# Side-chain changes in a minibinder against PhnB

The surface that this binder covers on the bacterial PhnB protein consists of a stretch of β-strands and the loops beside them. The binder, an 89-residue miniprotein, meets it mainly through its first and third helices. All structures and binding outcomes described here come from computation, not measurement.

Target sequence: MTTSKPIPKGEHGITPYLIIKGADTAIQFYTRVFGAKEIGRLLMPGGVIGHAEMQIGDAKFMLAEENVEWCNTSPVTLGGTPVTIALYVDDVDATYQLALDSGATGTMPVKDEFYGLRVGVFLDPFGHKWHIMSHIEDVSFDEMQKRCDAMFA

Starting binder sequence: MREPTFREKLQAFLRNLREDVPDMEEASADNPADGAPEAARSLLDQIEAILREPDGDSPAARRRIGDLMQQYMRVYFDFYRRAGIKRRR

Computed backbone of the complex, before any changes:
Amino acid sequence: MTTSKPIPKGEHGITPYLIIKGADTAIQFYTRVFGAKEIGRLLMPGGVIGHAEMQIGDAKFMLAEENVEWCNTSPVTLGGTPVTIALYVDDVDATYQLALDSGATGTMPVKDEFYGLRVGVFLDPFGHKWHIMSHIEDVSFDEMQKRCDAMFA
Amino acid sequence: MREPTFREKLQAFLRNLREDVPDMEEASADNPADGAPEAARSLLDQIEAILREPDGDSPAARRRIGDLMQQYMRVYFDFYRRAGIKRRR
Repeated sequence: MTTSKPIPKGEHGITPYLIIKGADTAIQFYTRVFGAKEIGRLLMPGGVIGHAEMQIGDAKFMLAEENVEWCNTSPVTLGGTPVTIALYVDDVDATYQLALDSGATGTMPVKDEFYGLRVGVFLDPFGHKWHIMSHIEDVSFDEMQKRCDAMFA
Repeated sequence: MREPTFREKLQAFLRNLREDVPDMEEASADNPADGAPEAARSLLDQIEAILREPDGDSPAARRRIGDLMQQYMRVYFDFYRRAGIKRRR
């Protein structure tokens, strides 16, 4: 008998679990916009998605249809979320535009940040926030600090 | 006609979920070391136990139930994924 609770093969230490109002539509959005692949889904009575798992590159996230009766509530029902999910993508401009064309609301337009990433932020149609980014330049901590100091001078 | 209470709604929902446990038990008969059917049953029993508490419909109880429900869904999903058994439609 093993004595530990190891991380299973194919898992990581942190995996987001998103509660969504309209989970089936959300899976379509993540597939279209992020190129996410559906690992699988579990349907409950009435065709409700009780659990689903999605893969983007080497990262996995989980999701389920909201149920307010036992406090599994979506950002739409709560009126917001304190979490932003950061995601590296190959082409931030294309992904951002496709998100907007698919019903997302841009909250920060795509731009090059002083820390060497190209970044855009949007709220998806289900109320989850995404900080999409790609690497454009290696910036040392010293140079980062210099740039930061210059911004506040 | 009055609306069902939280307890009545959840009890009906749990009844539907329990209908899946016998299928899990049958599917695991050739691998008695697989603890998923017992885990699934235990999680549903824990949810029902919370419902029987005097404050079983309080906000705190509902959060506990939500956490247990997520655990149940993961146990159920992982079981059918690794077992290769088609989920019911």

The target's strands present Tyr17, Leu42, His51 and Met62, while its loops present Met44, Pro45 and the segment from Glu69 to Asn72. Each mutant is made from, and compared with, the baseline, meaning the best design so far.

## 1. Arg62Lys + Met69Tyr

In helix 3, binder Arg62 forms a salt bridge with target Glu69 and a hydrogen bond to its backbone. Both Arg62 and binder Met69 rest against target Trp70. Incorporating Arg62Lys + Met69Tyr is predicted to reduce affinity sharply.

No reliable bound structure emerges. Lysine may fail to reproduce arginine's hydrogen bonding, or the rigid tyrosine may crowd the tryptophan. The starting design remains the baseline.

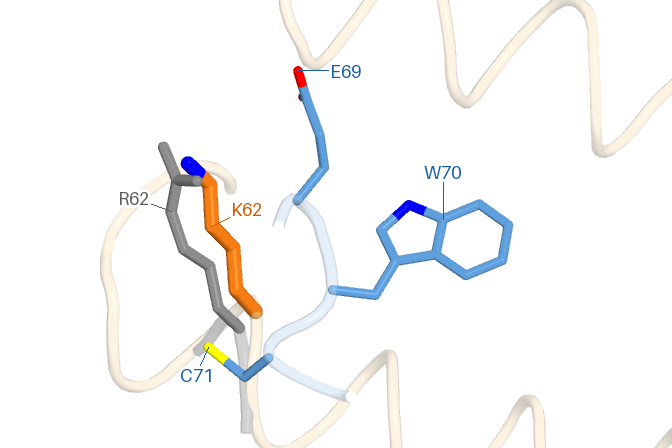
Arg62Lys, with the old side chain in gray, the new one in orange, and target Glu69, Trp70 and Cys71 in blue. Dashes in these pictures mark polar contacts in a single prediction; the discussion ignores those that don't recur across predictions.

## 2. Ile65Gln + Phe77Arg

Also in helix 3, Ile65 touches target Trp70, while Phe77 lies across strand residues Gly40, Arg41, Leu42, His51 and Glu53 of the target. If these changes were made, binding would probably be severely compromised.

The mutant cannot be placed with confidence and is dropped. Both changes put polar groups where nonpolar side chains packed, so either could be responsible.

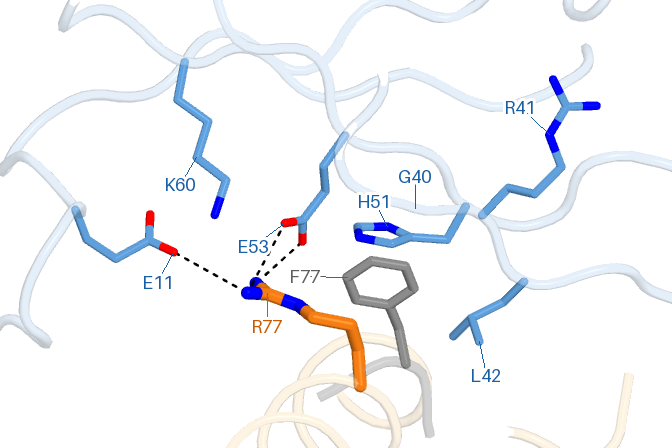
Phe77Arg among target residues including Arg41, Leu42, His51 and Glu53.

## 3. Phe77Asn

Here only the binder's ring over the target strands is replaced. The modeled complex suggests that Phe77Asn greatly loosens binding relative to the baseline.

The new contacts are uncertain, but a short amide presumably cannot cover the surface that a flat aromatic ring does. Phenylalanine stays.

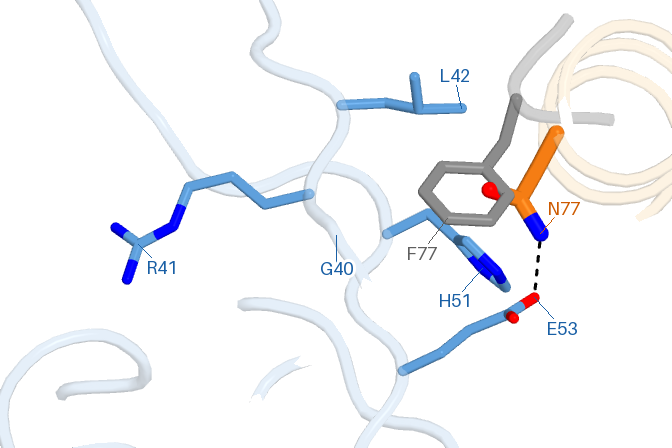
Phe77Asn beside target Gly40, Arg41, Leu42, His51 and Glu53.

## 4. Pro59Thr + Gly66Gln

Early in helix 3, Pro59 grazes target Cys71, and further along Gly66 just reaches target Trp70 and Asn72. With both changed, the binder is expected to bind far less tightly.

No dependable arrangement is found, and the baseline stands. Glutamine may be too long for the space over the loop, although its effect cannot be separated from threonine's.

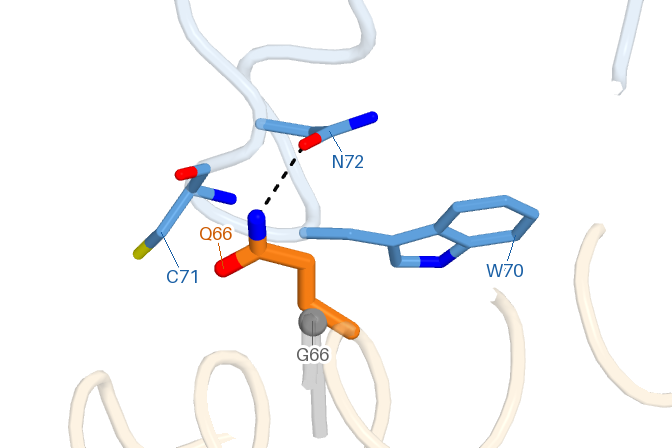
Gly66Gln near target Trp70, Cys71 and Asn72.

## 5. Arg74Thr

Arg74, in helix 3, leans on target Tyr17 and Met62. Incorporating Arg74Thr is predicted to leave affinity about the same.

Threonine only brushes those residues and target His51. Binder Met73 gains contact with His51, while binder Asn16 loses target Pro45 and binder Asp78 no longer sits near the like-charged target Glu53. Arginine apparently offers little net benefit here, but the change is not kept.

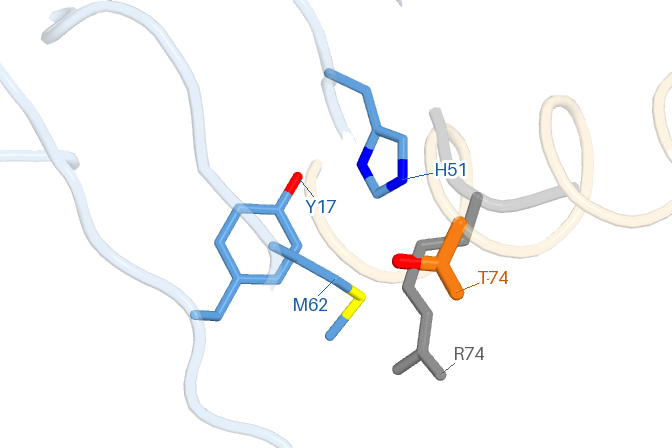
Arg74Thr with target Tyr17, His51 and Met62.

## 6. Ile65Pro + Met73Leu

Binder Ile65 contacts target Trp70, and Met73, two helical turns on, contacts target Met44 and Gly50. If both were changed, binding would probably be compromised.

The bound geometry is unresolved. Proline lacks a backbone NH and may distort helix 3, while branched leucine may fit less well than methionine. Neither is retained.

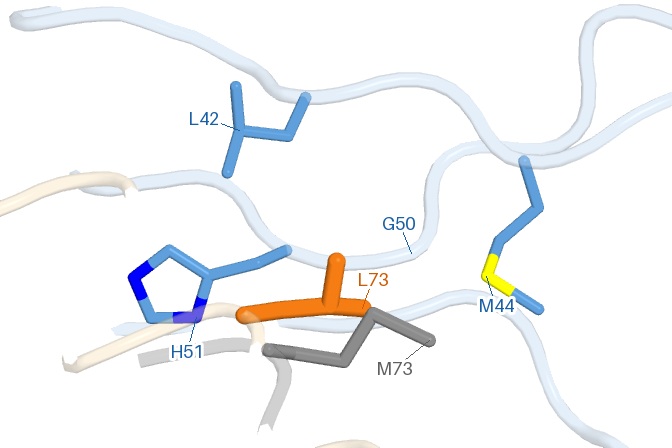
Met73Leu among target Leu42, Met44, Gly50 and His51.

## 7. Phe77Gln

Binder Phe77, spanning the target strands around Leu42 and His51, now becomes an amide one carbon longer than asparagine. Modeling suggests that this loosens binding greatly.

Again there is no trustworthy complex. Extra reach seems not to replace a broad nonpolar face, and the baseline is unchanged.

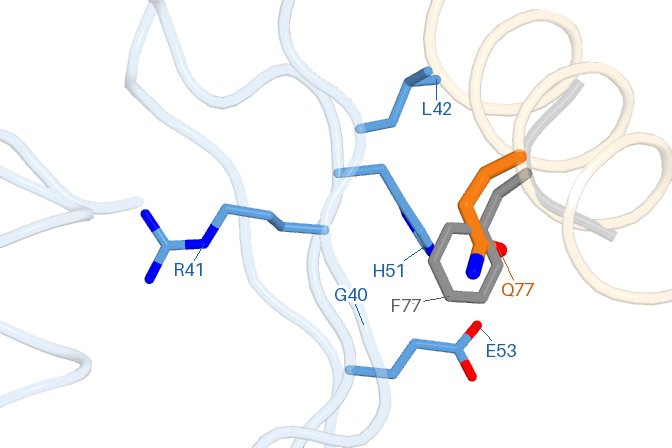
Phe77Gln laid onto the earlier design's pose, with target Gly40, Arg41, Leu42, His51 and Glu53.

## 8. Phe13Ile + Arg74Met

Phe13, in helix 1, sits against target Met44 and Trp70, and binder Arg74 against target Tyr17 and Met62. With these changes, the binder is expected to bind more tightly.

Ile13 touches target Pro45 and Trp70. Met74 keeps arginine's partners without its charge, which plausibly suits their largely nonpolar surfaces, though neither change is tested alone. Binder Met73 also reaches target Leu42, while binder Gln70 loses its hydrogen bond to target Asn72. This mutant becomes the baseline.

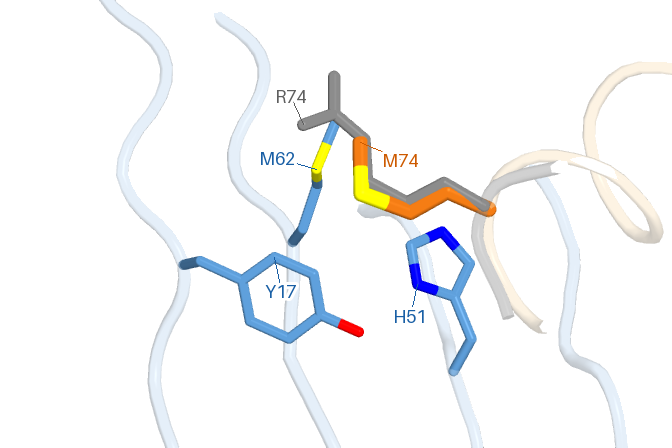
Arg74Met with target Tyr17, His51 and Met62.

## 9. Gly66Asn

Binder Gly66, lacking a side chain, makes only glancing contact with target Trp70 and Asn72. Incorporating Gly66Asn is predicted to have little effect on affinity.

Asparagine packs against both and hydrogen bonds to Asn72. Other contacts come and go, with binder Ile13, Asn16 and Met73 each losing one, so gains and losses may cancel. Glycine is retained.

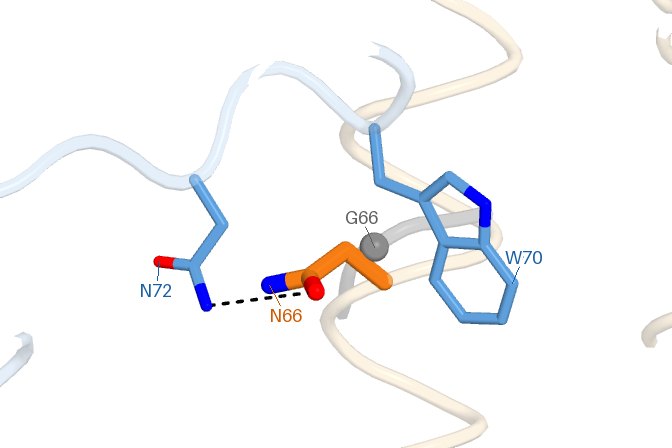
Gly66Asn beside target Trp70 and Asn72.

## 10. Leu10Asn + Pro59Arg

Leu10, in helix 1, lies against target Trp70, and binder Pro59 scarcely meets target Cys71. If these changes were made, binding would probably be improved.

Asn10 hydrogen bonds to Trp70, and the longer Arg59 packs against Cys71. The tryptophan also gains binder Phe6 as a neighbor and loses Ile13. Either the polar bond or the added packing could explain the gain, and both changes enter the baseline.

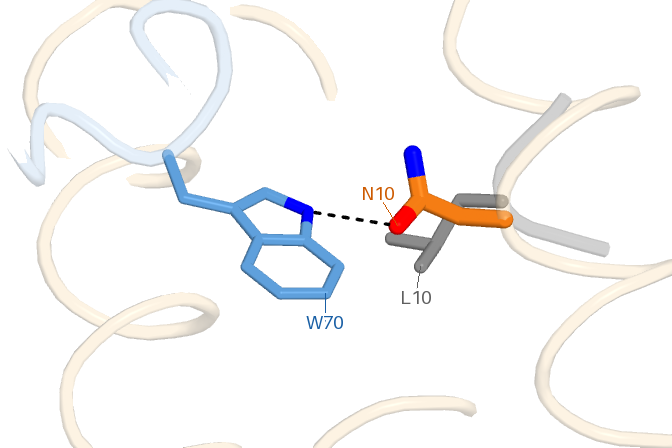
Leu10Asn next to target Trp70.

## 11. Gly66Pro + Arg87Glu

Binder Gly66 skims target Trp70 and Asn72, while Arg87, in the binder's terminal loop, rests on target Leu42. The computation suggests that this pair loosens binding severely.

No convincing placement results. Proline within helix 3 is a likely cause, although the charge reversal may contribute. The pair is discarded.

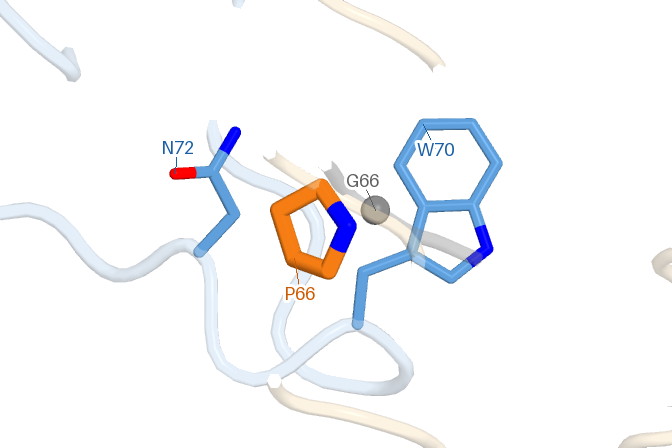
Gly66Pro near target Trp70 and Asn72.

## 12. Phe77Ser

In the current baseline, Phe77 covers target Gly40, Leu42, His51 and Glu53. With Phe77Ser, the binder is expected to bind less tightly.

Serine still touches Leu42 and hydrogen bonds to target Glu53, but the ring's other packing disappears. The polar bond apparently cannot repay that loss, so phenylalanine stays.

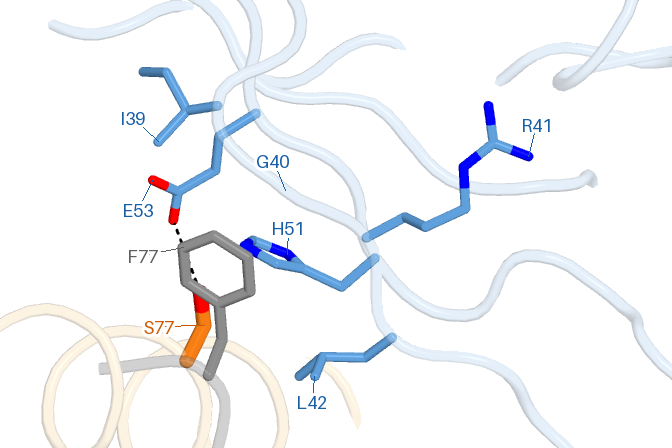
Phe77Ser with target Ile39 through Leu42, His51 and Glu53.

## 13. Arg87Pro

This mutant alters only binder Arg87, the loop residue against target Leu42. Incorporating Arg87Pro is predicted to boost affinity.

Proline touches the same leucine, so the contacts do not explain the result. Its ring may stiffen the loop and lower the cost of ordering it on binding. The change is carried forward.

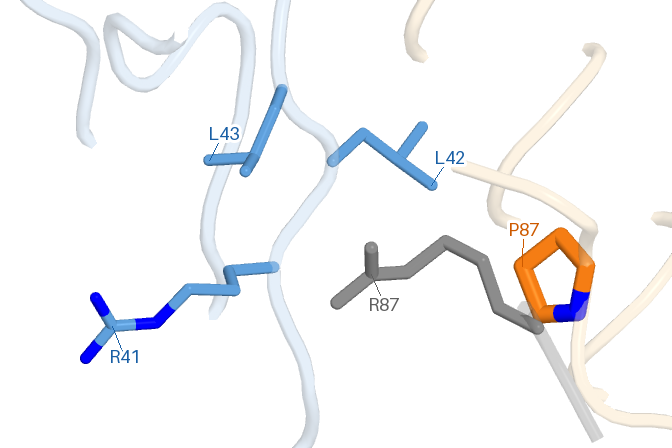
Arg87Pro beside target Arg41, Leu42 and Leu43.

## 14. Glu53Ser + Tyr76Ala

The binder's own Glu53 lies in a loop with no persistent target contact, while Tyr76 in helix 3 presses on target Leu42. If both were changed, binding would probably be improved.

Ser53 likewise has no stable partner, and Ala76 hardly reaches Leu42. However, binder Tyr80 now packs against that leucine. Binder Met73 trades target His51 for Gly50, and Phe77 trades target Ile39 for Arg41. Removing bulk may let the helix settle differently, though serine could also contribute. This mutant becomes the baseline.

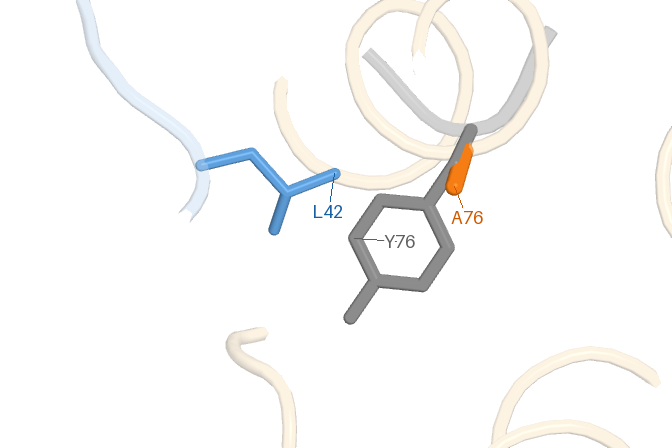
Tyr76Ala next to target Leu42.

## 15. Phe77Tyr

Binder Phe77, contacting target Gly40, Arg41, Leu42, His51 and Glu53, receives a hydroxyl group. The modeled complex suggests that Phe77Tyr leaves binding essentially unchanged.

Tyrosine preserves all this packing and adds a hydrogen bond to the Gly40 backbone. The ring appears to be what matters, with the new bond perhaps only offsetting the hydroxyl's lost contact with water. The baseline keeps phenylalanine.

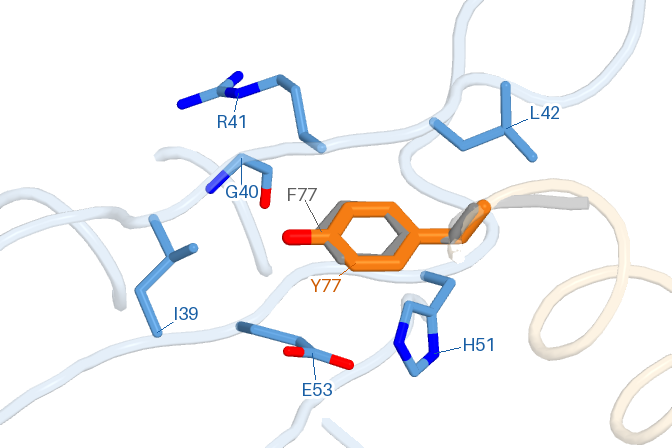
Phe77Tyr with target Ile39 through Leu42, His51 and Glu53.

## 16. Lys9Gly + Leu17Tyr

In helix 1, Lys9 forms a salt bridge with target Glu69, and Leu17 sits against target Pro45. With these changes, the binder is expected to bind less tightly.

Glycine loses the bridge, and the new tyrosine only grazes target Leu43, Met44 and Pro45. Binder Met69 and Met73 also lose contact with Met44. Lost charge pairing, poorer packing or a less stable helix could each contribute. Neither change is kept.

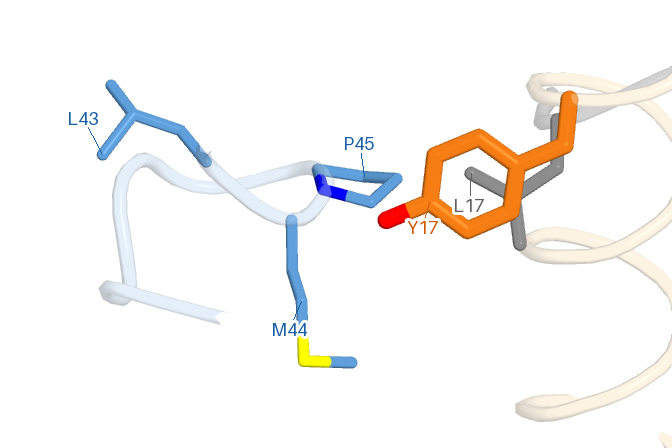
Binder Leu17Tyr near target Leu43, Met44 and Pro45.

## The resulting design and the target's preferences

The best design is mutant 14, which carries Leu10Asn + Phe13Ile + Glu53Ser + Pro59Arg + Arg74Met + Tyr76Ala + Arg87Pro. It is predicted to bind far better than the starting design, with a confidently modeled interface.

Final binder sequence: MREPTFREKNQAILRNLREDVPDMEEASADNPADGAPEAARSLLDQIEAILRSPDGDSRAARRRIGDLMQQYMMVAFDFYRRAGIKPRR

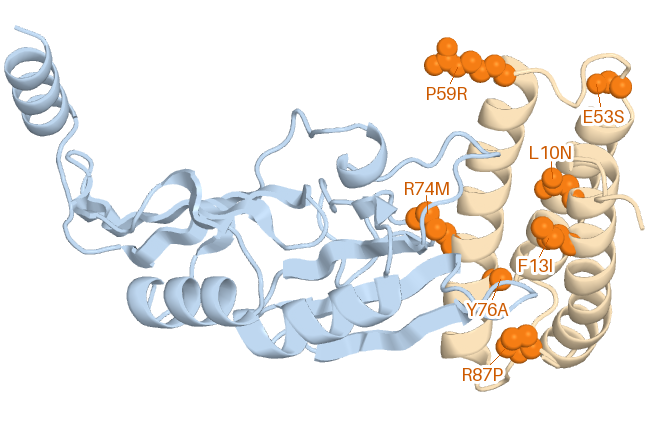
The whole final complex, with the target pale blue, the binder pale orange, and side chains that differ from the start as orange spheres.

Over the target's strands, the predictions most clearly favor an aromatic ring at binder position 77, either phenylalanine or tyrosine. Around it, the favored design uses flexible, nonpolar methionines at 73 and 74, a small residue at 76, and Tyr80 and Pro87 against target Leu42.

At the target's loops, that design surrounds Trp70 with nonpolar binder residues Phe6, Ile65 and Met69 and the hydrogen-bonding Asn10. Positively charged Lys9 and Arg62 meet target Glu69, Arg59 reaches target Cys71, and aliphatic Ile13 and Leu17 cover target Pro45. These preferences are less certain, since they rest on paired changes or on contacts alone.

The predictions disfavor nonaromatic polar residues at binder position 77. More tentatively, they argue against proline in the middle of helix 3, a long side chain at 66, and disturbing the charged partners of target Glu69.